# Mutating a minibinder against a sugar phosphate isomerase/epimerase

The target is a sugar phosphate isomerase/epimerase from Brevibacillus.

Target sequence: MESVKELKPAYVLFHYPKPVILDNRVNWEKWRFADRREYVYESEYSLAEFAEKSACLFAWLDKKSEEYLFTPVLELDACNRYVYDTQIVEDLLLKHPRVKLCLDTGRLFLQEWIDPYFDAKKVLKKYARYAETIHLWTTKITGDEVAYNHFPALPDCQPGAGWAPIEEYLKIIRTENPTVKIVFEHRSEQISAEQLERCYRWVDQLLHGKMVEA

Starting binder sequence: MKITLEKAIELAKENGGTYDDDYHFGLFENDRFIRVSVVEYPSKDGDYSIRYLFDSDKELVEPAIIFFS

Predicted structure:
């Protein structure tokens, strides 16, 4: 934290939960962890321990945020039901409004692909209002494999062809948090300059463009 | 003391980082995206990464962003 103080950052991002809590019913073979060695299975990590450790974390971040004047941001990695089926994290976010979230569209879609109990749109509806930033990229599932990774979101990348439903995600985000920062975490070298411009125009239109009068 | 784009690029080269002038970072200010270039590099200890965002005039958009793994 001392080196962070000298930099006076706008925000500091951490992956959360840590450890990542894996649902025992899901095949995680294809999942890519942010930290390969920091996970546990849900059967070995109780809801009570999750709640206690999360409360300690939020209180610590709140204190550090006040002391060092940065925004702590928790990026959701793989989530189990403690995150998407309880009020624990929402209650902590309300108690500690200095602590914000980051939601990553590609990670949410990829978890939904491998985890039949996970609903990415439900998580967005539940948590988008607490987001400091959205990490925006798309990916495509073809058969039982990822065909593209960190791909720029284009209007022709439709869910019916196996792409993440980015338009639906952005509509939820616009409804819940219209001022959220969007970080394009795509690899722009995968497309032409003209296609990249279409990506930005399309996302801008979805977030700021014509809201048809009711 | 605001870091310049040229200095940030030097730090990235020294620390095994990257500079991406095609990497786009959308900021919603007054209902518009602001396009940015990104410089990112690991700290000397490797405990975290530092990211700087520069606008089309090569001006720093906001203070550094820190990422812990």
């Amino acid at each position: 934290m001392e080196s962070v103080k000298e930099l006076k950052p706008a925000y500091v991002l951490f992956h959360y939960p840590k450890p990542v809590i894996l649902d025992n019913r899901v095949n995680w073979e294809k999942w890519r962890f942010a930290d390969r060695r920091e996970y546990v299975y849900e059967s070995e990590y109780s809801l009570a321990e999750f709640a206690e450790k999360s409360a300690c974390l939020f209180a610590w971040l709140d204190k550090k945020s006040e002391e060092y004047l940065f925004t702590p941001v928790l990026e959701l990695d793989a989530c189990n039901r403690y995150v998407y089926d309880t009020q624990i994290v929402e209650d902590l976010l309300l108690k500690h409004p200095r602590v914000k979230l980051c939601l990553d569209t590609g990670r949410l879609f990829l978890q939904e692909w491998i985890d039949p109990y996970f609903d990415a749109k439900k998580v967005l509806k539940k948590y988008a209002r607490y987001a400091e930033t959205i990490h925006l990229w798309t990916t495509k599932i073809t058969g039982d494999e990822v065909a593209y990774n960190h791909f720029p979101a284009l209007p022709d990348c439709q869910p019916g062809a196996g792409w993440a439903p980015i338009e639906e995600y952005l509509k939820i985000i616009r409804t819940e948090n219209p001022t959220v920062k969007i970080v394009f975490e795509h690899r722009s070298e995968q497309i032409s300059a003209e296609q990249l411009e279409r990506c930005y125009r399309w996302v801008d239109q979805l977030l700021h463009g014509k809201m048809v009068e009711a | 003391m605001k870091i310049t784009l040229e200095k940030a690029i030097e730090l990235a080269k020294e620390n095994g980082g990257t500079y991406d002038d095609d990497y786009h970072f959308g900021l919603f200010e007054n209902d518009r995206f602001i396009r940015v270039s990104v410089v990112e590099y690991p700290s000397k200890d490797g405990d975290y990464s530092i990211r700087y965002l520069f606008d089309s005039d090569k001006e720093l958009v906001e203070p550094a962003i820190i990422f812990f793994s």

Every structure and binding outcome here is a computed prediction, not a measurement.

## 1. Pro63 to Asp

Problem: Binder Pro63 sits in a loop against target Pro9 and Ala10. Is any binding penalty predicted from Pro63 to Asp?

Solution: Yes, a penalty. Asp63 hydrogen-bonds to target Ala10, but binder Ala64 loses its backbone bond there, and binder Ile65 and Ile66 lose packing against target Tyr11 and Pro9. Proline's rigid ring probably keeps this stretch aligned.

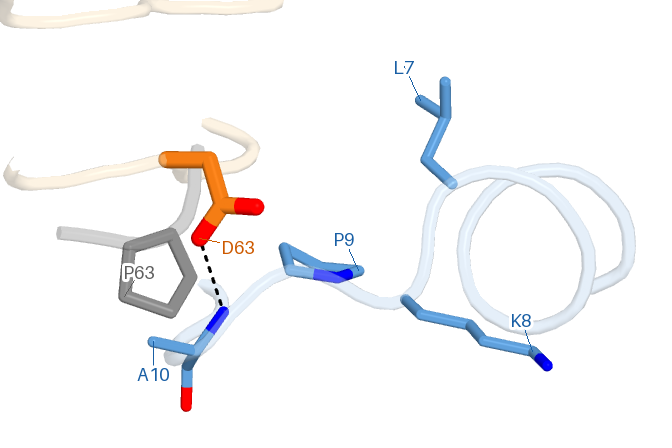
Pro63 to Asp near target Pro9 and Ala10, with the old side chain gray, the new one orange and target residues blue. Each close-up shows one of several predicted models, with close polar atoms joined by dashes; the text follows the consensus of the predictions, so the two can differ.

## 2. Asp20 to Ile, Asp22 to Leu, Phe25 to Asp

Problem: Both binder aspartates graze target Ser188, and Phe25, on binder strand 2, rests on target Val183. Evaluate the effect of these mutations on affinity.

Solution: Predicted affinity decreases. Ile20 and Leu22 find no lasting partner, while Asp25 trades its packing for a backbone hydrogen bond to target Tyr200. Hydrophobic side chains may suit the serine's surroundings poorly, though no mutation is tested alone.

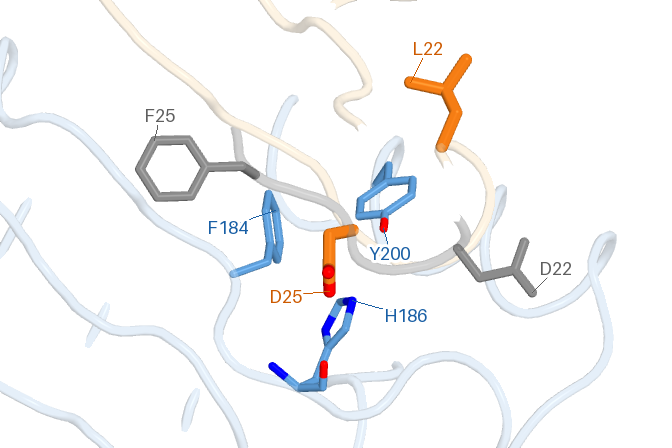
Phe25 to Asp and Asp22 to Leu, with target Phe184, His186 and Tyr200.

## 3. Tyr48 to Gln

Problem: Binder loop residue Tyr48 leans on target Ser3. Which way does affinity move with Tyr48 to Gln?

Solution: Downward, in the prediction. Gln48 hydrogen-bonds to that serine, but binder Ile66 loses its backbone bond to target Tyr11. The aromatic ring may help seat the binder in a way a flexible amide cannot.

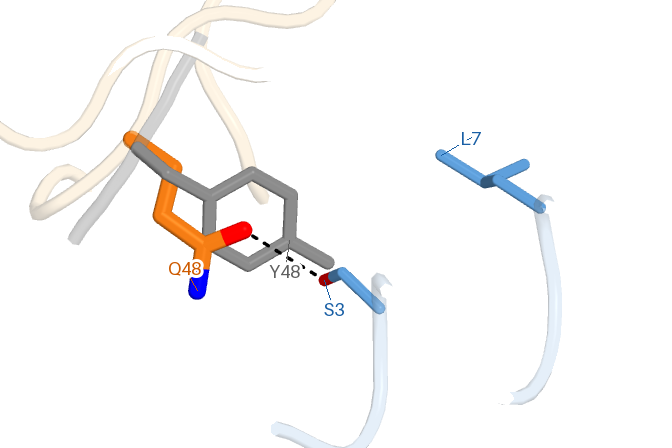
Tyr48 to Gln, with target Ser3 and Leu7.

## 4. Arg32 to Gln

Problem: Binder loop residue Arg32 makes no consistent contact with the target. Does the Gln32 mutant bind less well than the parent sequence?

Solution: No, it is predicted to bind about as well, and the mutation is not kept. Gln32 also lacks a partner. A new hydrogen bond from binder Asp22 to target Ser188 brings no evident gain.

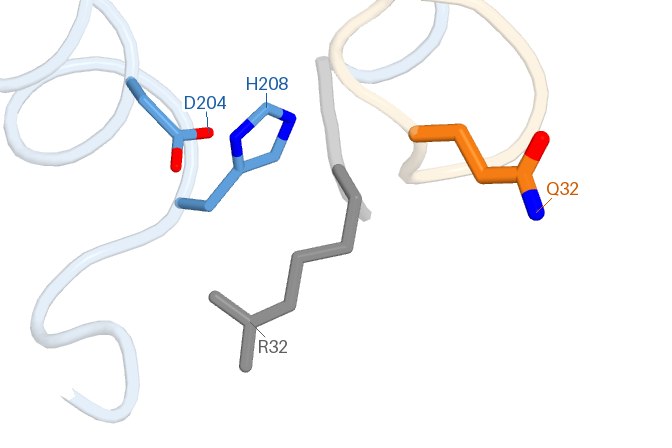
Arg32 to Gln, with target Asp204 and His208.

## 5. Arg35 to Pro, Pro63 to Lys, Phe67 to Gln

Problem: Arg35, on binder strand 3, forms a salt bridge with target Glu197 and touches Tyr200. Pro63 meets target Pro9 and Ala10, and Phe67, on strand 6, meets target Leu13. How do these mutations affect binding?

Solution: Very negatively, by prediction. Pro35 loses the arginine's contacts, and Gln67 shifts its packing to target Phe14. Lys63 reaches target Leu7, but its neighbours lose the same contacts as with Asp63. Proline may also distort strand 3, so several causes are plausible.

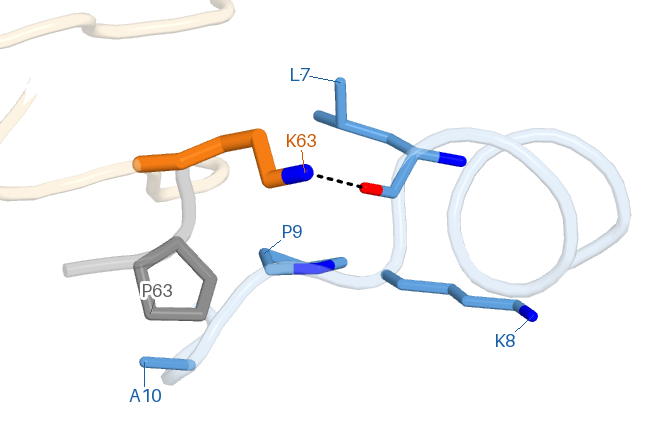
Pro63 to Lys, with target Leu7, Pro9 and Ala10.

## 6. Arg32 to Ala

Problem: Binder Arg32 has no stable partner on the target. Is there any binding penalty from trimming it to Ala?

Solution: Yes, a penalty is predicted. Ala32 has no partner either, and the contacts do not explain the drop.

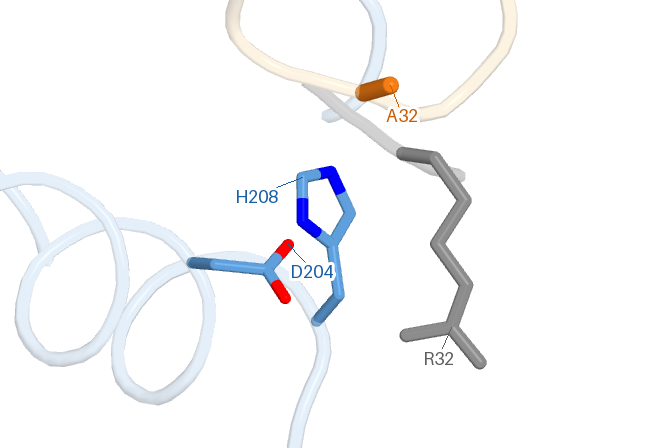
Arg32 to Ala, with target Asp204 and His208.

## 7. Leu27 to Glu, Tyr48 to Phe, Phe68 to His

Problem: Binder loop residues Leu27 and Tyr48 touch target Lys181 and Ser3, respectively. Phe68, on strand 6, nestles among target Val4, Val12 and Phe14. Evaluate the effect of these mutations on affinity.

Solution: Predicted affinity decreases sharply, and the mutant cannot be placed reliably on the target. Putting polar histidine into a hydrophobic patch is a plausible cause, though the other mutations may contribute.

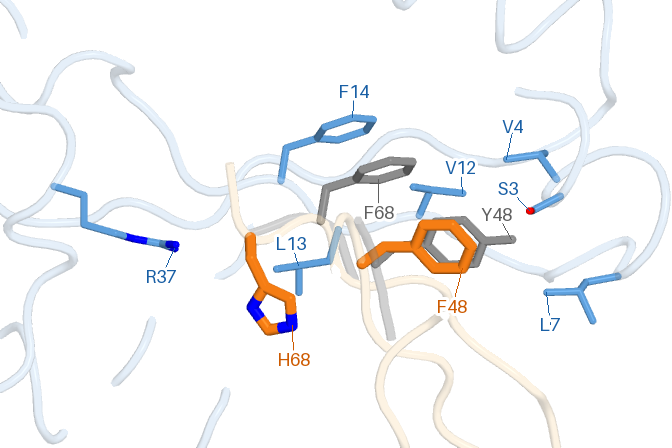
Phe68 to His and Tyr48 to Phe, with target Ser3, Val4, Val12 and Phe14.

## 8. Phe25 to Gln, Asp31 to Glu, Ala64 to Ser

Problem: Binder Phe25 rests on target Val183. In the binder's loops, Asp31 skims target His208 and Ala64 shares a backbone bond with target Ala10. Which way do these mutations move affinity?

Solution: Predicted affinity moves downward. Gln25 bonds to target His186 and Tyr200, and Glu31 settles against target His208. However, Ser64 loses its backbone bond, as does binder Ile66 with target Tyr11. The weakened pairing may outweigh the gains.

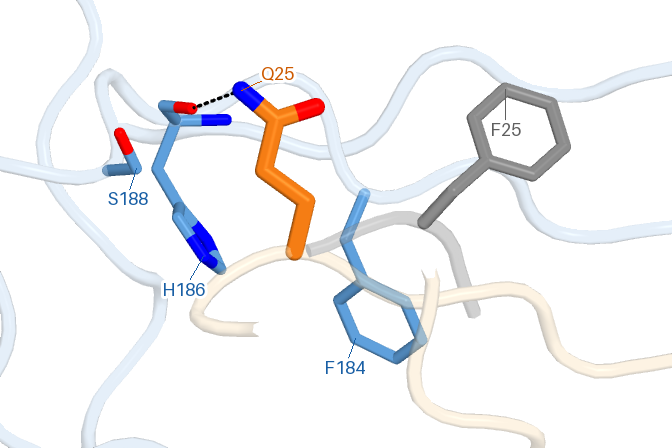
Phe25 to Gln, with target Phe184, His186 and Ser188.

## 9. Arg32 to Tyr

Problem: Binder Arg32 still makes no lasting target contact. Does the Tyr32 mutant bind less well than the parent sequence?

Solution: Yes, less well in the model. Tyr32 gains no contact, so the interface offers no explanation. Since Gln is tolerated while Ala and Tyr are not, this loop may prefer a long, flexible, polar side chain.

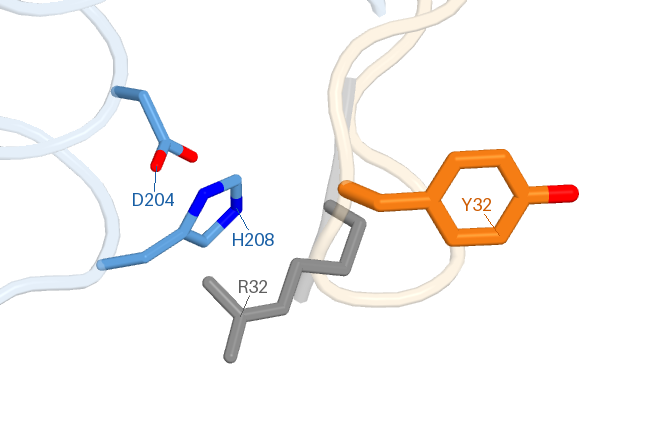
Arg32 to Tyr, with target Asp204 and His208.

## 10. Phe25 to Met, Ala64 to Ser, Ile66 to Val

Problem: Binder Phe25 and Ala64 contact target Val183 and Ala10, respectively. Ile66, on strand 6, lies against target Pro9 and Val12 and pairs with the backbone of Tyr11 and Leu13. How do these mutations affect binding?

Solution: Negatively, by prediction. Met25 and Ser64 only brush the target, and Val66 keeps its packing but loses the bond to target Tyr11. Both Ser64 mutants thus lose the same backbone bonds, which casts suspicion on serine without isolating it.

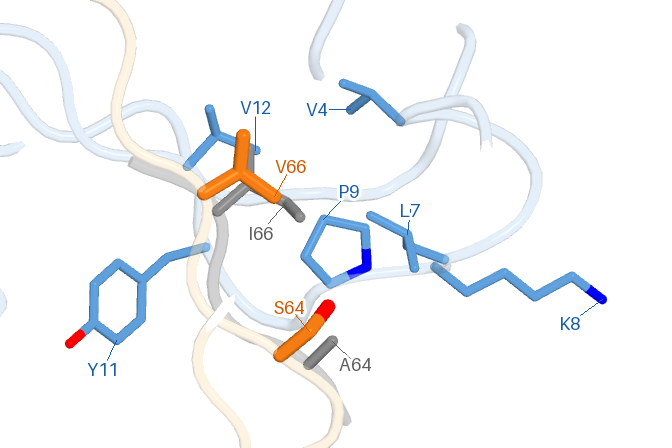
Ile66 to Val and Ala64 to Ser, with target Pro9, Tyr11 and Val12.

## 11. Tyr23 to Arg, Phe25 to Val, Ile66 to Val

Problem: Tyr23, on binder strand 2, grazes target Phe184 through His186 and Ser188. Phe25 meets target Val183, and Ile66 meets target Pro9 and Val12. Is there any binding penalty from these mutations?

Solution: None; a bonus is predicted, and this mutant becomes the parent sequence. Val66 keeps its backbone pairing and adds target Val4, while binder Phe68 gains target Met1. Arg23 and Val25 hardly engage. Closer hydrophobic packing may explain the gain, but Val66 also appears in the previous mutant, so it guarantees nothing alone.

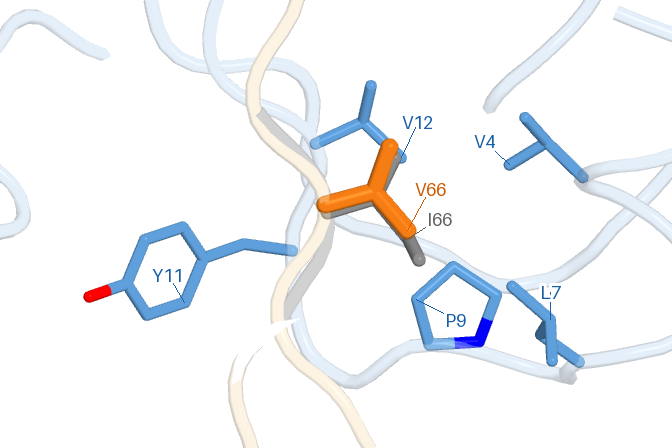
Ile66 to Val, with target Val4, Pro9, Tyr11 and Val12.

## 12. His24 to Ile, Tyr48 to Leu, Phe67 to Trp

Problem: His24, on binder strand 2, skims target Tyr200. Tyr48 now rests on target Val4, and Phe67 on target Leu13. Evaluate the effect of these mutations on affinity.

Solution: Predicted affinity decreases. Ile24 presses against target Tyr200 and Trp67 adds a hydrogen bond to target Glu75, but binder Leu48 and Val66 both lose target Val4. As with Gln48, removing the ring may loosen this end of the interface.

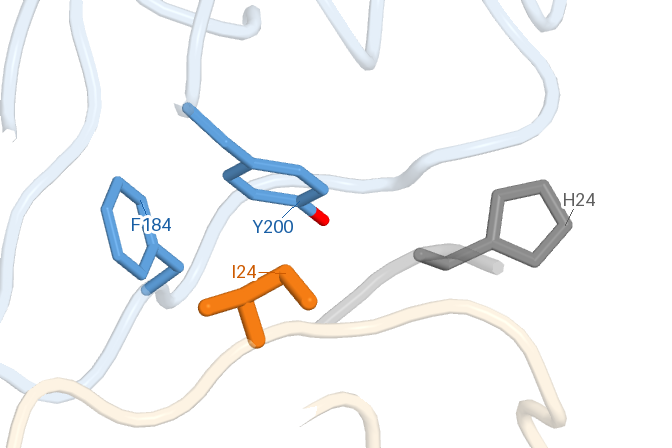
His24 to Ile, with target Phe184 and Tyr200.

## 13. His24 to Gln, Arg35 to Met, Ala64 to Leu

Problem: Binder His24 lightly touches target Tyr200, binder Arg35 currently has no stable partner, and binder Ala64 bonds to target Ala10. Which way do these mutations move affinity?

Solution: Steeply downward, in the prediction. No dependable bound arrangement emerges, so contacts cannot show why. Leucine might crowd the loop at position 64, or Arg35 might matter more than its contacts suggest.

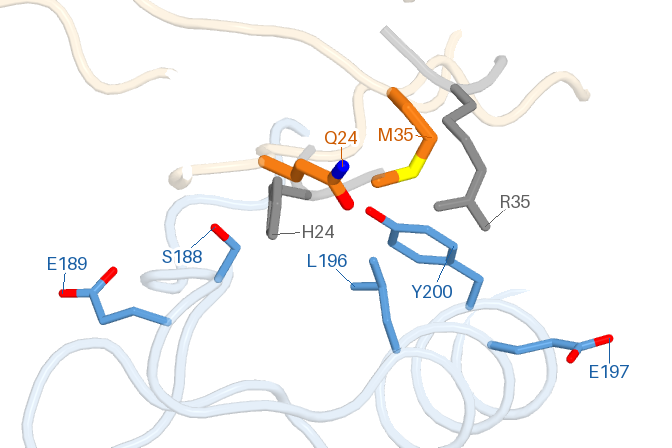
His24 to Gln and Arg35 to Met, with target Leu196, Glu197 and Tyr200.

## 14. His24 to Ala, Asp47 to Leu, Glu62 to Ile

Problem: Binder His24 grazes target Tyr200. In the binder's loops, Asp47 has no consistent contact and Glu62 forms a salt bridge with target Lys181. Does this mutant bind less well than the parent sequence?

Solution: No, it is predicted to bind better and becomes the parent sequence. Ala24 pairs with the backbone of target Phe184 and tucks against that residue and Tyr200. Ile62 exchanges the salt bridge for packing against target Ala10, Leu47 stays unengaged, and binder Asp20 hydrogen-bonds to target Ser188. Small alanine may let strand 2 approach more closely, although its share is not isolated.

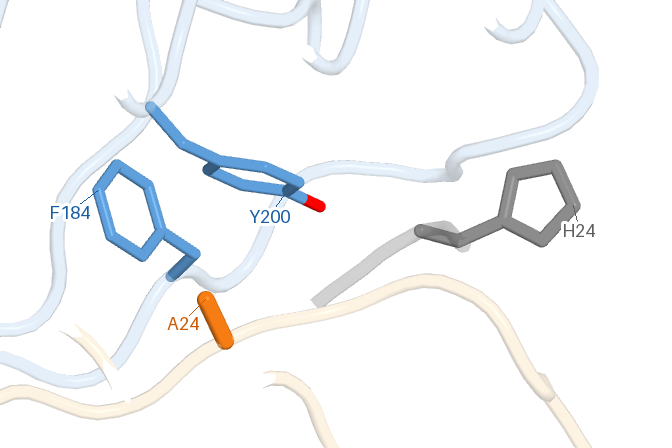
His24 to Ala, with target Phe184 and Tyr200.

## 15. Leu27 to Pro

Problem: Binder Leu27, just past strand 2, lies against target Lys181. How is binding affected by Leu27 to Pro?

Solution: Positively, by prediction, and Pro27 joins the parent sequence. Its backbone accepts a hydrogen bond from that lysine, and binder Asp22 gains bonds to target His186 and Tyr200. Some contacts disappear, including binder Val25 with target Val183. Proline probably holds the loop in a favorable shape.

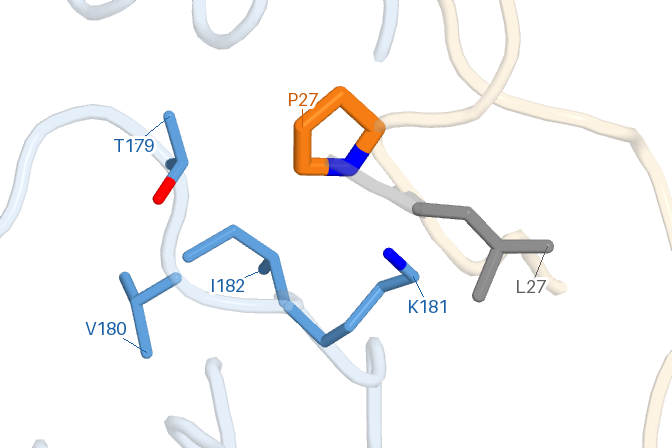
Leu27 to Pro, with target Val180, Lys181 and Ile182.

## 16. Phe28 to Tyr

Problem: Binder loop residue Phe28 also rests on target Lys181. Is there any binding penalty from Phe28 to Tyr?

Solution: None is predicted, and no bonus either, so Phe28 stays. Tyr28 keeps the same contact, and its hydroxyl appears to add nothing useful.

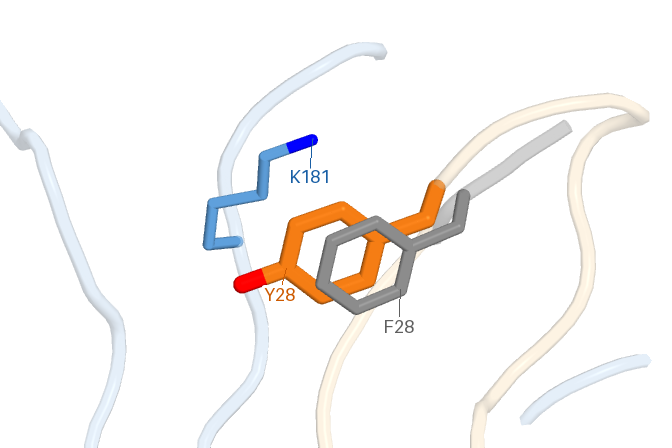
Phe28 to Tyr, with target Lys181.

## 17. Phe33 to Trp, Ala64 to Pro, Phe67 to Leu

Problem: Binder loop residue Phe33 sits among target Ile182, Phe184, Val203 and Asp204. Ala64 bonds to target Ala10, and Phe67 touches target Leu13 and His135. Evaluate the effect of these mutations on affinity.

Solution: There is no discernible effect on predicted affinity, and the parent sequence stands. Trp33 adds target Leu207 and a hydrogen bond to Asp204, while Pro64 preserves its backbone bond. Leu67 loses target His135 and binder Phe68 loses target Met1, so gains and losses may cancel.

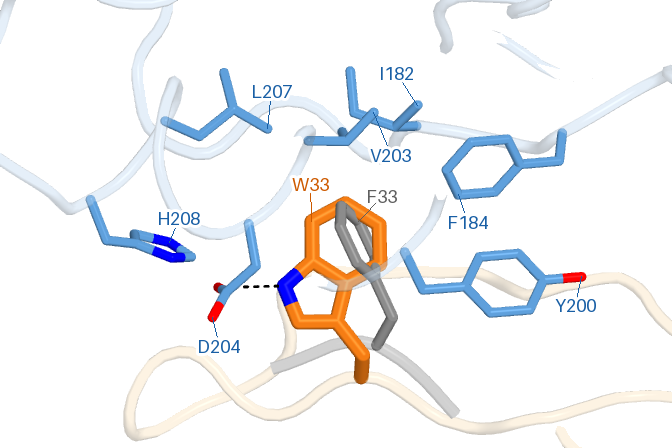
Phe33 to Trp, with target Ile182, Phe184, Asp204 and Leu207.

## 18. Asp22 to Glu, Ala64 to Glu, Phe67 to Leu

Problem: Binder loop residue Asp22 bonds to target His186 and Tyr200 and touches Leu196. Ala64 pairs with target Ala10, and Phe67 meets target Leu13 and His135. Which way do these mutations move affinity?

Solution: Predicted affinity moves downward. Glu22 swaps its hydrogen bonds for a backbone bond to target Ser188, Glu64 adds target Pro9, and Leu67 loses target His135. Binder Tyr48 and Val66 also leave target Val4. Because Leu67 occurs in the preceding neutral mutant, the glutamates are plausible suspects, though none of these mutations is isolated.

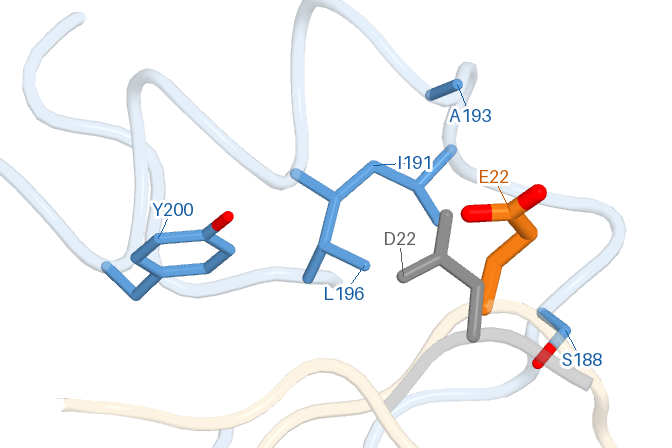
Asp22 to Glu, with target Ser188, Leu196 and Tyr200.

## The resulting design

The best design is mutant 15, predicted to bind far better than the start. It carries Tyr23 to Arg, His24 to Ala, Phe25 to Val, Leu27 to Pro, Asp47 to Leu, Glu62 to Ile and Ile66 to Val.

Final binder sequence: MKITLEKAIELAKENGGTYDDDRAVGPFENDRFIRVSVVEYPSKDGLYSIRYLFDSDKELVIPAIVFFS

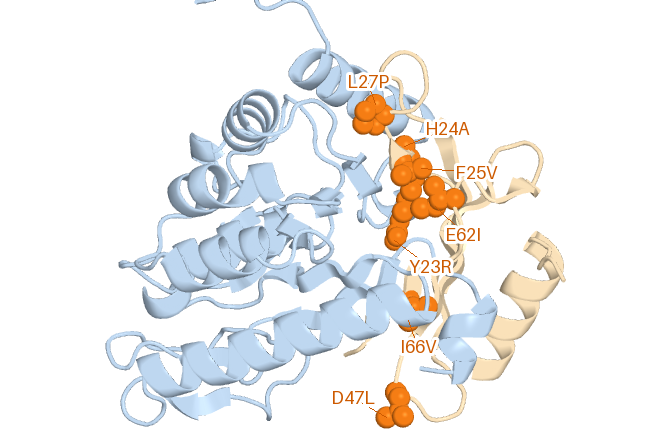
The final complex, with the target pale blue, the binder pale orange and side chains that differ from the start as orange spheres.

## What this target wants from a binder

The predictions favor backbone pairing along two stretches of the target, supported by hydrophobic packing. Against target Ala10 through Leu13, binder positions 64, 66 and 68 supply the pairing. The favored binder residues here are rigid Pro63, compact nonpolar Ala64 and Val66, hydrophobic Ile62, Ile65 and Phe67, and aromatic Tyr48 and Phe68.

Against target Ile182 through Phe184, the predictions favor small binder residues, Ala24 and Gly26, followed by Pro27. An aromatic ring at binder position 33 covers the adjoining hydrophobic patch. Binder Asp20 and Asp22 provide hydrogen bonds, and binder Arg35 and Arg51 form salt bridges with target Glu197 and Glu185.

Single mutations argue against Asp63, Gln48, and Ala or Tyr at position 32 of the binder. Combined mutations caution, less certainly, against replacing Arg35 or putting polar side chains at positions 25, 64, 67 and 68. Above all, the predictions disfavor new contacts that come at the cost of existing backbone pairing.